The target is 6705_t:CDS:1 from Diversispora, and the sequence shown may be just one domain of it.

Target: MNNLITNINRTSIFPPSLSIEEAINLLNSNRSLQNCHGQMLCKILVAKECRRLGENNKMKIASAASYLWKESTSQEKSDYIDLSIRSFYS

The starting binder is an antibody Fv, with H: marking the heavy chain, L: the light chain, and residues numbered sequentially along each chain.

Starting design: VH: EVQLVQSGGGLVQPGRSLRLSCTASGFTSSLFLISWVRQAPGKGLEWVGFITSKFRGGTTEYAASVKGRFTISRDDSKSIAYLQMNSLKTEDTAVYYCTRNLGRPDYWGQGTLVTVSS VL: DVVMTQSPLSLPVTPGEPASISCRSSQSLEDSDGVSYLDWYLQKPGQSPQLLIYLTSKRHSGVPDRFSGSGSGTDFTLKISRVEAEDVGVYYCMQSTPLSPHTFGPGTKVDIK

Modelled complex:
């Protein structure tokens, strides 16, 4: 847990390093979801970073994503909420 | 960059039909909802309708004032959206804008004048 | 359907002074996410409308920071901290509630005194 979170490159998570079209494509790939929330996009990007680090345990990835979201600032959350609303309702 | 270039329009008699085109460039138009908004001369903006991307089902929605008469379609292979206007009325006289939507219109075409007059 | 109103409908301004435009909706524009789906557009003379503010208070790319938006629920405000000559035109509010028809306010014409 702590080694995974410590090794995650936080600047690749906050703010989201996605173009609008990349975000739309990510959300289109997850079309089964009823509502898109900023936390959803954050979880996707954290999972991508975890896989880059060689972590594939879904429980560990979910825990890391939840922790990073919980610890993020209001501005960091707002960046994701804005991106998710724009990308989901495109 | 992002461009929406419109064509079509002109003067037509009531009861006739007209098709407007909107050609997109500078973005992957197949990913985006495309909408139409009109503006009667000297008046405000009125939403006409939209068509979603194929990834969201390609569904359409229309304002009550045009529903049943207007049809929005798209050809993603050509990056073109269309507004087919049937049974035109004098009240349909307006500048018609196509828009790219990102939750709301974020980029607009240059507008195309449609005049419906006897 | 959602009815949008604006006040004032005509706003003569002096360059360098602040300006404020009100927008009101017939029903709450707040969704379950706590976000109010209210956008602002400027149509300069002879031009297509351009997006200024979205989701109540967020500035669209390239919009100067003299433009700010605020409000919630049914009452919204666009402010220009110091009006410039290039700010003349018609300002429209629009509700962008998801999966419903968008509706525009009647517009506020901003012009130099």
């Amino acid at each position: 847990m702590n080694n995974l979170i410590t090794n995650i490159n936080r600047t690749s998570i906050f703010p989201p390093s996605l173009s609008i079209e990349e975000a739309i494509n990510l959300l289109n790939s997850n079309r089964s979801l009823q509502n898109c929330h900023g936390q959803m996009l954050c979880k996707i990007l954290v999972a991508k970073e975890c896989r880059r680090l060689g972590e594939n345990n879904k429980m560990k990835i979910a825990s890391a994503a939840s922790y990073l979201w919980k610890e993020s600032t209001s501005q960091e959350k707002s960046d994701y909420i804005d991106l998710s609303i724009r990308s989901f309702y495109s | 960059e992002v461009q929406l270039v419109q064509s079509g329009g002109g003067l037509v008699q009531p009861g006739r039909s007209l098709r407007l085109s909107c050609t997109a460039s500078g973005f992957t138009s197949s990913l985006f909802l495309i909408s139409w908004v009109r503006q009667a001369p000297g008046k405000g903006l009125e939403w006409v309708g939209f068509i979603t991307s194929k990834f969201r089902g390609g569904t359409t929605e229309y304002a009550a004032s045009v529903k049943g008469r207007f049809t929005i379609s798209r050809d993603d292979s050509k990056s073109i959206a269309y507004l087919q206007m049937n049974s035109l009325k004098t009240e349909d006289t307006a500048v018609y804008y196509c828009t790219r939507n990102l939750g709301r219109p974020d980029y607009w075409g240059q507008g195309t004048l449609v005049t419906v007059s006897s | 359907d959602v009815v949008m109103t604006q006040s004032p409908l005509s706003l003569p301004v002096t360059p360098g002074e602040p300006a404020s435009i009100s927008c009101r909706s017939s029903q709450s524009l707040e969704d379950s996410d706590g976000v109010s789906y209210l956008d602002w557009y400027l149509q300069k003379p002879g031009q297509s409308p351009q997006l200024l503010i979205y989701l109540t208070s967020k500035r669209h790319s390239g919009v100067p920071d003299r433009f700010s938006g605020s409000g919630s629920g049914t009452d919204f405000t666009l402010k220009i901290s110091r009006v410039e000559a290039e700010d003349v035109g018609v300002y429209y509010c629009m509700q962008s509630t998801p999966l419903s028809p968008h509706t525009f306010g009647p517009g506020t014409k901003v012009d130099i005194k």

Everything said here about structure or binding comes from computational prediction; none of it has been measured.

## Candidate 1: L:K58->R

The first mutation is in CDR-L2 of the light chain. In the parent, L:K58 lies against the target's D82, so a positively charged side chain sits beside a negatively charged one.

Were the binder to take on L:K58->R, the predicted result would be no change in binding. The parent stays as it is.

The modelled arginine rests against D82 just as the lysine does. The likely reason for the tie is that the positive charge facing D82 is kept.

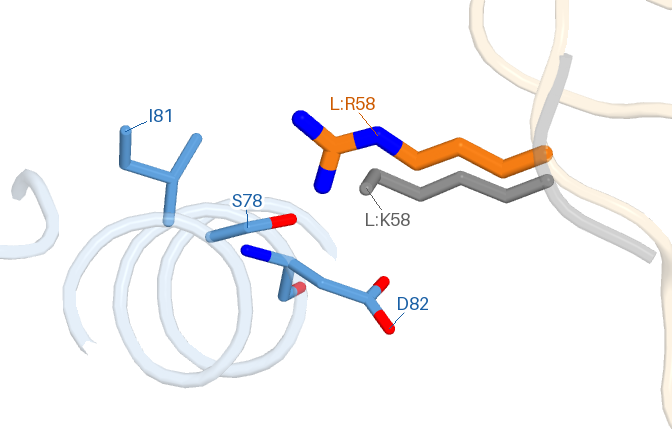
Close-up of L:K58->R with target residues S78, I81 and D82; the old side chain is gray, the new one orange and the target's residues blue. Only one of the repeated predictions is pictured each time, with dashes for its possible hydrogen bonds; the text counts only contacts that most of the models share.

## Candidate 2: H:L33->S

This one swaps a greasy side chain for a small polar one in CDR-H1. H:L33 has only a marginal contact with the target, at S90.

Note on H:L33->S: predicted binding stays put, and the parent is kept.

The new serine's side chain hydrogen-bonds to the backbone of the target's S90. Elsewhere, L:K58 no longer rests against D82. One contact appears and another goes, which may be why the two designs come out level, though the contacts alone can't prove it.

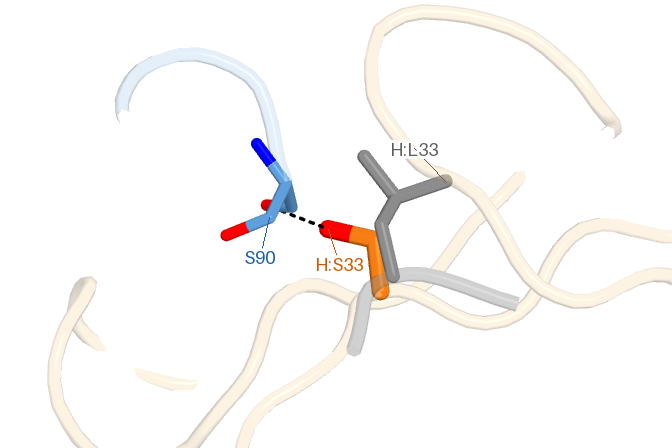
Close-up of H:L33->S with target residue S90.

## Candidate 3: L:Y37->F

L:Y37 is in CDR-L1, where its side chain packs against the target's I85. The mutation to phenylalanine removes the hydroxyl and keeps the aromatic ring.

The predicted outcome of L:Y37->F for engagement of the target is no change. The tyrosine stays in the parent.

The phenylalanine packs on I85 as the tyrosine does. I'd infer that the ring supplies the useful contact with this hydrophobic residue, and that the hydroxyl adds little here.

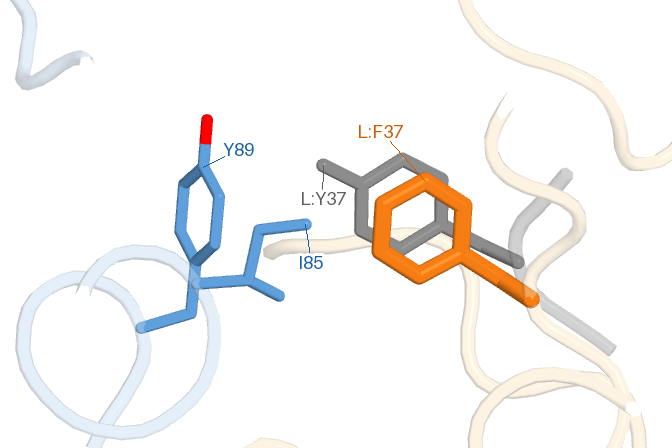
Close-up of L:Y37->F with target residues I85 and Y89.

## Candidate 4: L:D33->Q

Still in CDR-L1, this mutation replaces a negatively charged side chain with a longer, neutral one. L:D33 does little in the parent beyond grazing the target's I85.

Picture the target bound by the L:D33->Q variant: it is predicted to associate more readily than the parent. The glutamine is carried forward, and this design becomes the new parent.

The glutamine now packs on the target's H37. There is a cost on the other chain, where H:R56 loses its hydrogen bond to N28. A reasonable inference is that the longer side chain reaches a part of the target that the aspartate doesn't.

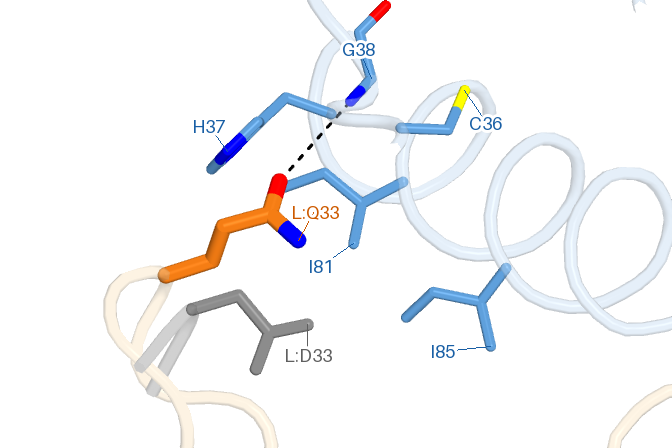
Close-up of L:D33->Q with target residues C36, H37, G38, I81 and I85.

## Candidate 5: H:L31->T

H:L31, in CDR-H1, packs against three target residues at once: E21, I24 and N25. Threonine is smaller and more polar.

Bottom line on H:L31->T: much poorer predicted binding. The parent keeps its leucine.

The model doesn't place this variant reliably, so there are no new contacts worth reading. The likely reason is the loss of hydrophobic bulk from a spot where leucine covers a good deal of the target, I24 included.

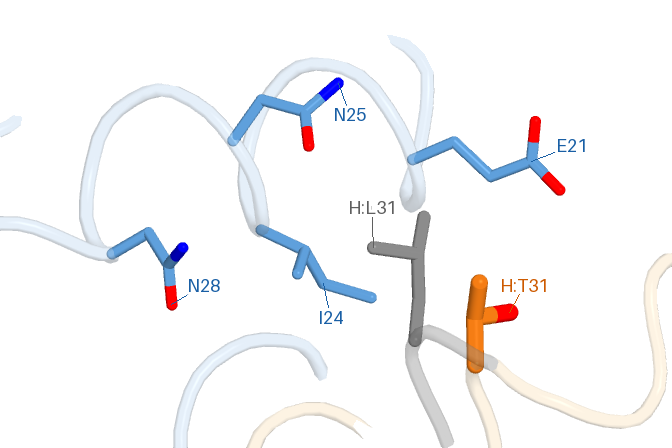
Close-up of H:L31->T with target residues E21, I24, N25 and N28.

## Candidate 6: H:L102->N

Now to CDR-H3. H:L102 packs on the target's I20 and R86, one a hydrophobic residue and the other a charged one with a long side chain. Asparagine is polar throughout its side chain.

Were the binder to take on H:L102->N, the predicted result would be a large loss of binding. The parent is unchanged.

The asparagine still packs on R86 but no longer on I20. H:F32 picks up a contact with I20, which evidently isn't enough to compensate. The probable reason is that a polar amide is a poor partner for isoleucine.

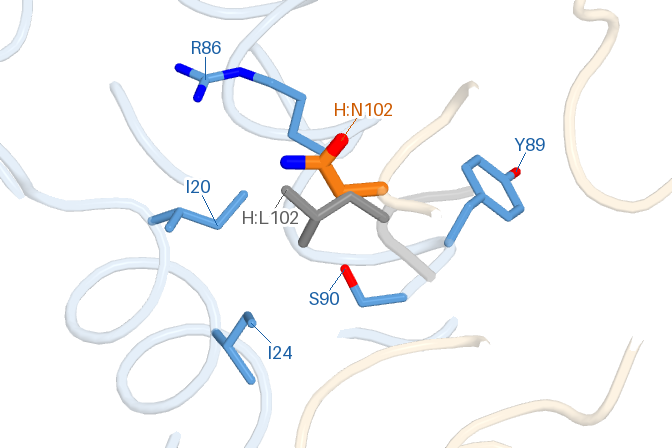
Close-up of H:L102->N with target residues I20, I24, R86, Y89 and S90.

## Candidate 7: L:Q33->R

This returns to the glutamine taken on earlier, which packs on the target's H37. Arginine is longer still and brings a positive charge.

Note on L:Q33->R: predicted binding stays put. The glutamine remains in the parent.

The arginine packs on I85 instead of H37, and H:R56 regains its hydrogen bond to N28. Both side chains are long enough to find a partner on the target, and exchanging one contact for another plausibly explains the tie. The added charge shows no clear benefit.

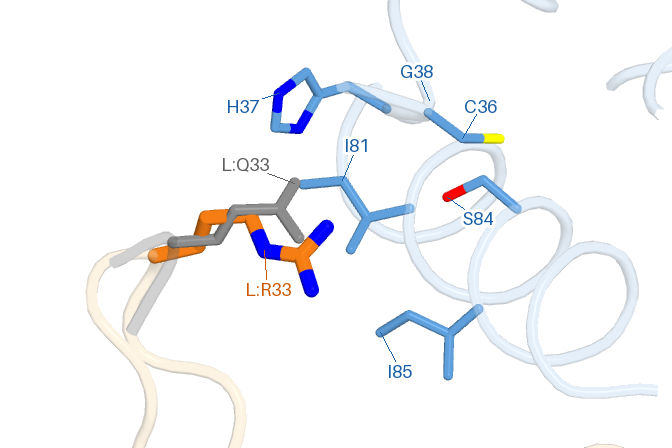
Close-up of L:Q33->R with target residues C36, H37, G38, I81, S84 and I85.

## Candidate 8: H:L31->S

Here is H:L31 again, still packed on the target's E21, I24 and N25. Serine is smaller than threonine and just as polar in character.

The predicted outcome of H:L31->S for engagement of the target is a large loss. The leucine stays.

All three packing contacts go, and what replaces them is a hydrogen bond from the serine's backbone to S90. Nearby, H:F32 gains I20, H:L33 gains S90, and the side chain of H:S53 hydrogen-bonds to the backbone of S90. H:G103 loses its backbone pairing with Y89, and L:Y54 no longer packs on R86. The new contacts don't rescue the design, which again suggests that the hydrophobic side chain at this position matters.

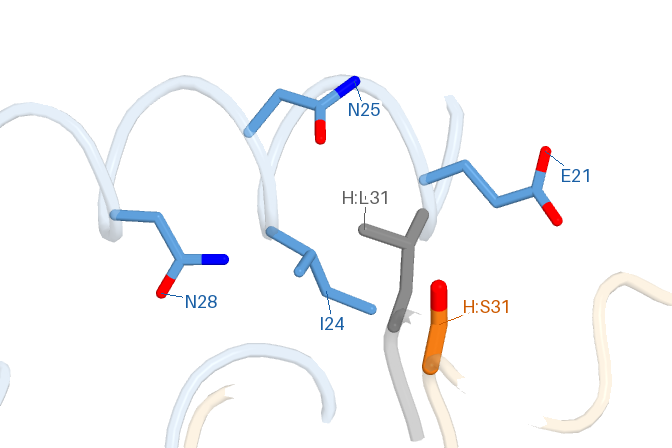
Close-up of H:L31->S with target residues E21, I24, N25 and N28.

## Candidate 9: L:S32->N

L:S32 is in CDR-L1, next to the glutamine, and makes only slight contact with the target's H37. Asparagine is larger but also polar and uncharged.

Picture the target bound by the L:S32->N variant: it is predicted to associate as readily as the parent. The serine stays.

The asparagine makes no lasting contact with the target. Meanwhile the side chain of H:R56 gains a hydrogen bond to the backbone of S87. The simplest inference is that a residue with so little contact to begin with has little to lose.

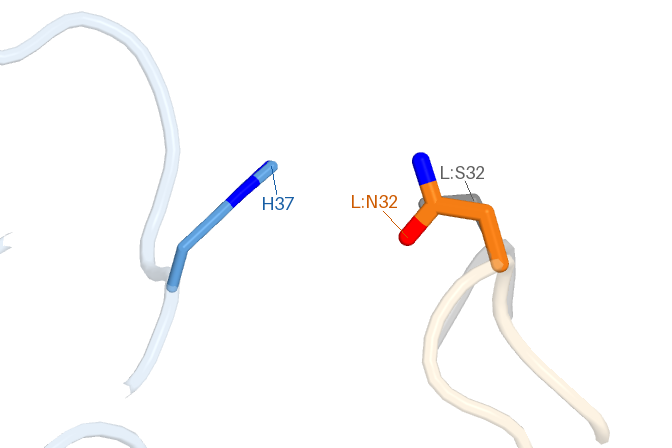
Close-up of L:S32->N with target residue H37.

## Candidate 10: H:R56->L

H:R56, in CDR-H2, has a mixed role in the parent. Its side chain hydrogen-bonds to the backbone of the target's F88, and it also packs on R31, placing two positive charges near each other. Leucine removes the charge and the hydrogen-bonding ability together.

Bottom line on H:R56->L: much poorer predicted binding. The arginine stays in the parent.

The variant has no trustworthy modelled placement, so its contacts can't be compared. The likely reason is that leucine can't replace the arginine's hydrogen bond to F88. Easing the crowding of charge near R31 doesn't make up for that.

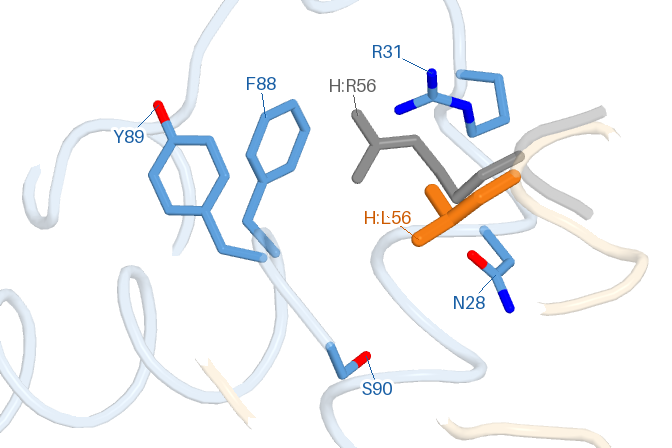
Close-up of H:R56->L, with the variant laid onto the parent's pose, and target residues N28, R31, F88, Y89 and S90.

## Candidate 11: L:Y37->R

L:Y37 packs on the target's I85. This mutation gives up the aromatic ring for a long, flexible, positively charged side chain.

Were the binder to take on L:Y37->R, the predicted result would be an improvement in binding. The arginine is carried forward, giving a new parent.

It still packs on I85, and it adds both packing and a hydrogen bond to Y89. Around it, H:L33 now packs on S90, L:Q33 hydrogen-bonds to S84, and L:V35 shifts from I85 to I81. Two contacts disappear: the backbone pairing of H:G103 with Y89, and the packing of L:Y54 on R86. My inference is that the arginine does the ring's job on I85 while also reaching Y89.

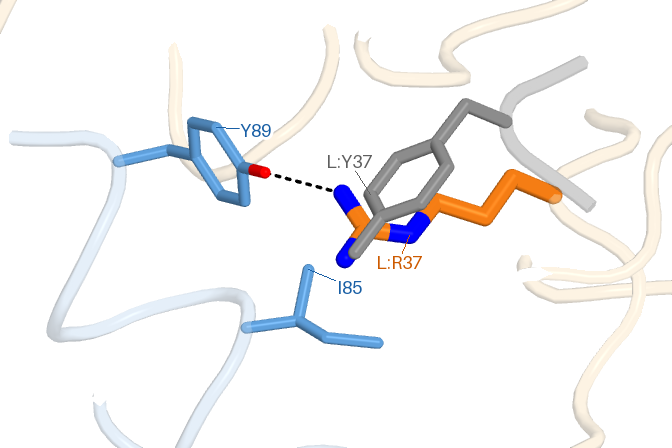
Close-up of L:Y37->R with target residues I85 and Y89.

## Candidate 12: H:L102->T

Back in CDR-H3, H:L102 packs on the target's I20 and R86. Threonine is smaller, with a methyl group and a hydroxyl.

Note on H:L102->T: predicted binding goes up. The threonine is carried forward into the next parent.

It keeps both contacts, I20 and R86, and H:R56 now packs on S90 as well. H:R100 and H:R104 come close to R86, which puts like charges near each other and shouldn't help by itself. The methyl group probably lets threonine keep its hold on I20, but the contacts don't fully explain why it beats leucine.

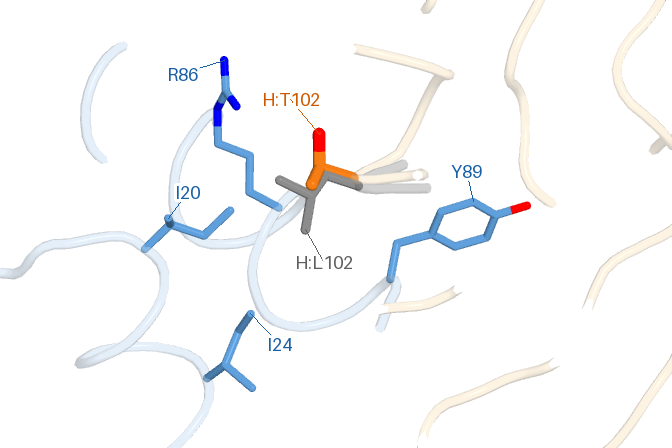
Close-up of H:L102->T with target residues I20, I24, R86 and Y89.

## Candidate 13: H:T52->R

H:T52 is in CDR-H2 and does no more than brush the target's S90. Arginine is far larger and charged.

The predicted outcome of H:T52->R for engagement of the target is no change. The threonine stays.

For all its length, the arginine also just brushes S90. L:L99 gains packing on Y89, with no visible payoff. The extra size and charge apparently find no useful partner here.

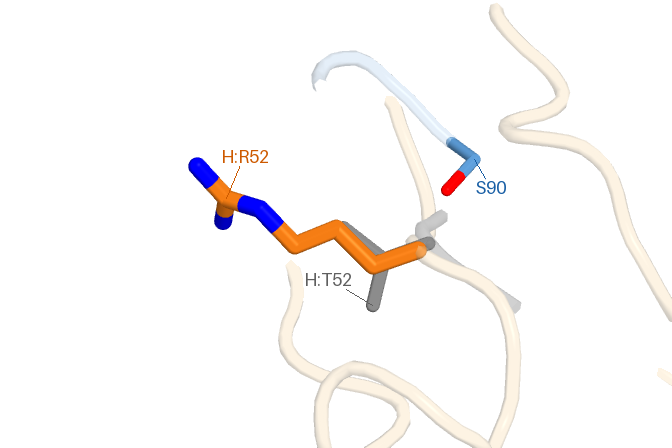
Close-up of H:T52->R with target residue S90.

## Candidate 14: L:K58->R

This is the same mutation as the first candidate, now in a different parent. L:K58 has more to do here: it hydrogen-bonds to the target's S78, forms a salt bridge with D79 and packs on D82.

Picture the target bound by the L:K58->R variant: it is predicted to associate as readily as the parent. The lysine stays.

The arginine keeps all of those contacts, then adds a side-chain hydrogen bond to the backbone of S78 and a salt bridge with D82. On paper that looks richer, yet it doesn't shift the prediction. Either positive side chain seems to satisfy this acidic patch.

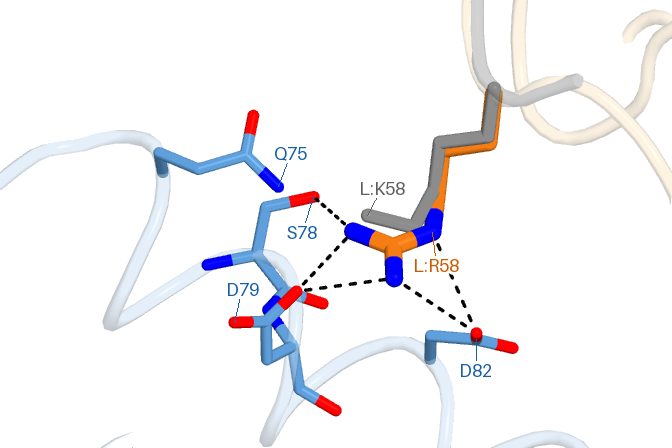
Close-up of L:K58->R with target residues Q75, S78, D79 and D82.

## Candidate 15: H:L31->H

H:L31 still packs on the target's E21, I24 and N25. Histidine is bigger than serine or threonine, but its ring is polar.

Bottom line on H:L31->H: much poorer predicted binding. The parent keeps the leucine.

The histidine has only faint contact with E21 and S90. H:S53 gains S90, H:F55 gains I24 and L:S32 gains N35. Against that, H:F32 loses I24, H:R56 loses S90 and H:T102 loses I20. Size alone evidently doesn't replace leucine, and the ring's polarity is the likely problem.

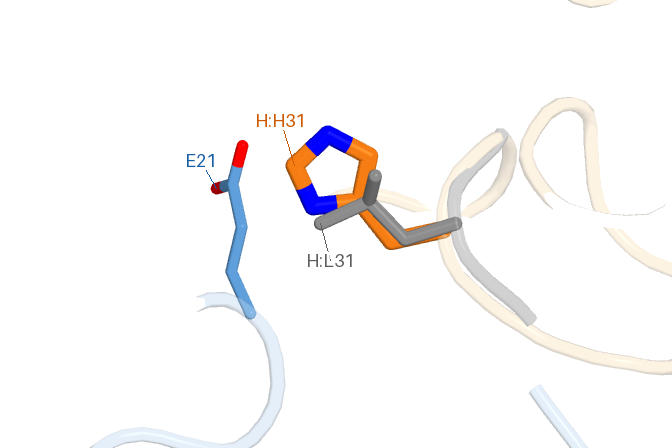
Close-up of H:L31->H, with the parent binder laid onto the variant's pose, and target residue E21.

## Candidate 16: H:R56->Y

In the current parent, the side chain of H:R56 hydrogen-bonds to the backbone of the target's F88 and packs on F88 and S90. Tyrosine is large and can still hydrogen-bond, but it has no positive charge.

Were the binder to take on H:R56->Y, the predicted result would be a large loss of binding. The arginine stays.

As with leucine here, the model gives no placement reliable enough to read contacts from. Tyrosine's bulk and hydroxyl don't stand in for arginine, so the long, charged side chain itself is probably what counts.

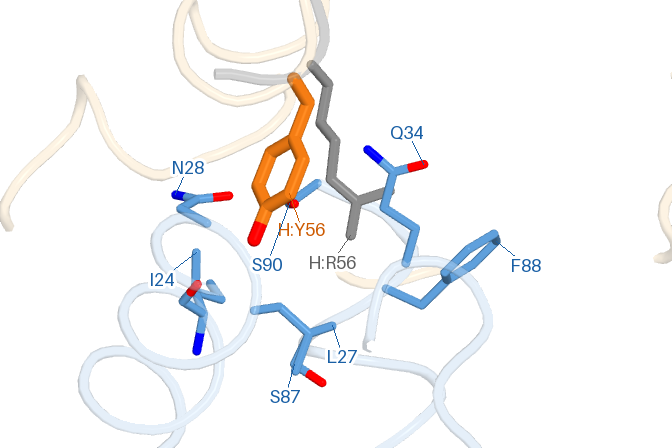
Close-up of H:R56->Y, with the variant laid onto the parent's pose, and target residues I24, L27, N28, Q34, S87, F88 and S90.

## Candidate 17: H:G103->V

H:G103, in CDR-H3, has no side chain and only light contact with the target's I85 and Y89. Valine adds a branched hydrophobic group.

Note on H:G103->V: predicted binding goes down. The glycine stays.

Locally the valine looks good, packing on I85 and Y89 and pairing backbone to backbone with Y89. The losses are elsewhere: H:R56 leaves S90, L:R37 leaves I85, and L:Y54 gives up a hydrogen bond to R86. The added bulk may be disturbing its neighbors, at a net cost.

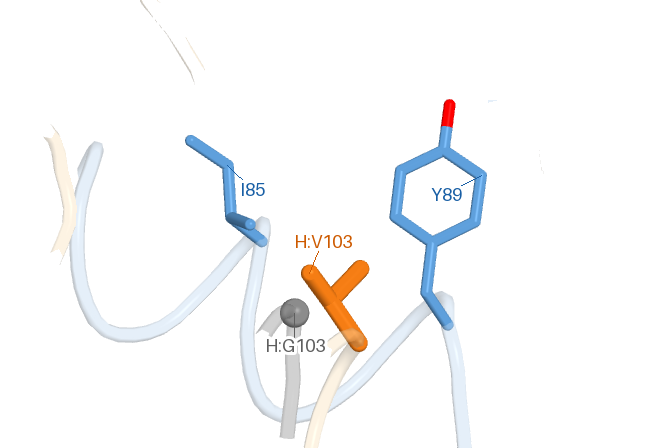
Close-up of H:G103->V with target residues I85 and Y89.

## Candidate 18: H:F32->L

H:F32, in CDR-H1, packs on the target's I20, E21 and I24. Leucine is also hydrophobic, but smaller and without the aromatic ring.

The predicted outcome of H:F32->L for engagement of the target is a large loss. The phenylalanine stays.

The leucine has only slight contact with I20 and S90. H:T28 loses both of its hydrogen bonds to E21, and H:L31 no longer packs on I24. Leucine is probably too small to fill the phenylalanine's place.

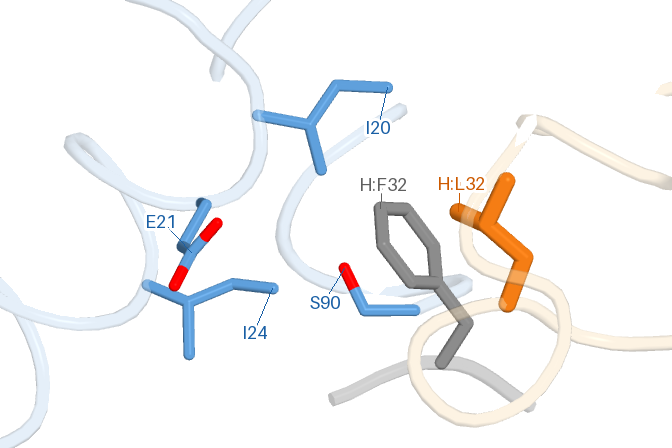
Close-up of H:F32->L with target residues I20, E21, I24 and S90.

## The best design

The overall best is the starting binder plus L:D33->Q/L:Y37->R/H:L102->T. It is predicted to bind far better than the start.

Final design: VH: EVQLVQSGGGLVQPGRSLRLSCTASGFTSSLFLISWVRQAPGKGLEWVGFITSKFRGGTTEYAASVKGRFTISRDDSKSIAYLQMNSLKTEDTAVYYCTRNTGRPDYWGQGTLVTVSS VL: DVVMTQSPLSLPVTPGEPASISCRSSQSLEDSQGVSRLDWYLQKPGQSPQLLIYLTSKRHSGVPDRFSGSGSGTDFTLKISRVEAEDVGVYYCMQSTPLSPHTFGPGTKVDIK

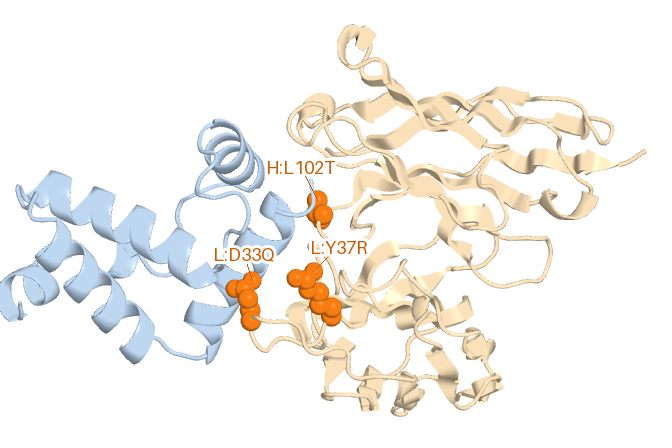
The whole final complex, target in pale blue and binder in pale orange, with the side chains that differ from the start shown as orange spheres.

## What this target wants from a binder

The predictions favor a hydrophobic anchor in CDR-H1. Position H:31 wants leucine against E21, I24 and N25; threonine, serine and histidine all cost a lot. Position H:32 wants phenylalanine on I20, E21 and I24, since even leucine falls well short.

H:56 favors arginine, which reaches the backbone of F88; neither leucine nor tyrosine replaces it. At H:102, pick a side chain that stays on both I20 and R86. Threonine beats leucine, for reasons not fully clear, while asparagine loses I20 and does badly. Leave H:103 as glycine, because valine is worse despite its own added contacts.

On the light chain, L:33 favors a longer side chain over aspartate, with glutamine and arginine level. L:37 favors arginine, which touches both I85 and Y89; tyrosine and phenylalanine tie below it. L:58 wants a positive charge near D79 and D82, and lysine and arginine serve equally.

The mutations tried at H:33, H:52 and L:32 make no difference, so those positions look like poor places to seek gains. Above all, avoid trading hydrophobic bulk for polarity in CDR-H1, and don't judge a mutation by its own new contacts without checking what its neighbors lose.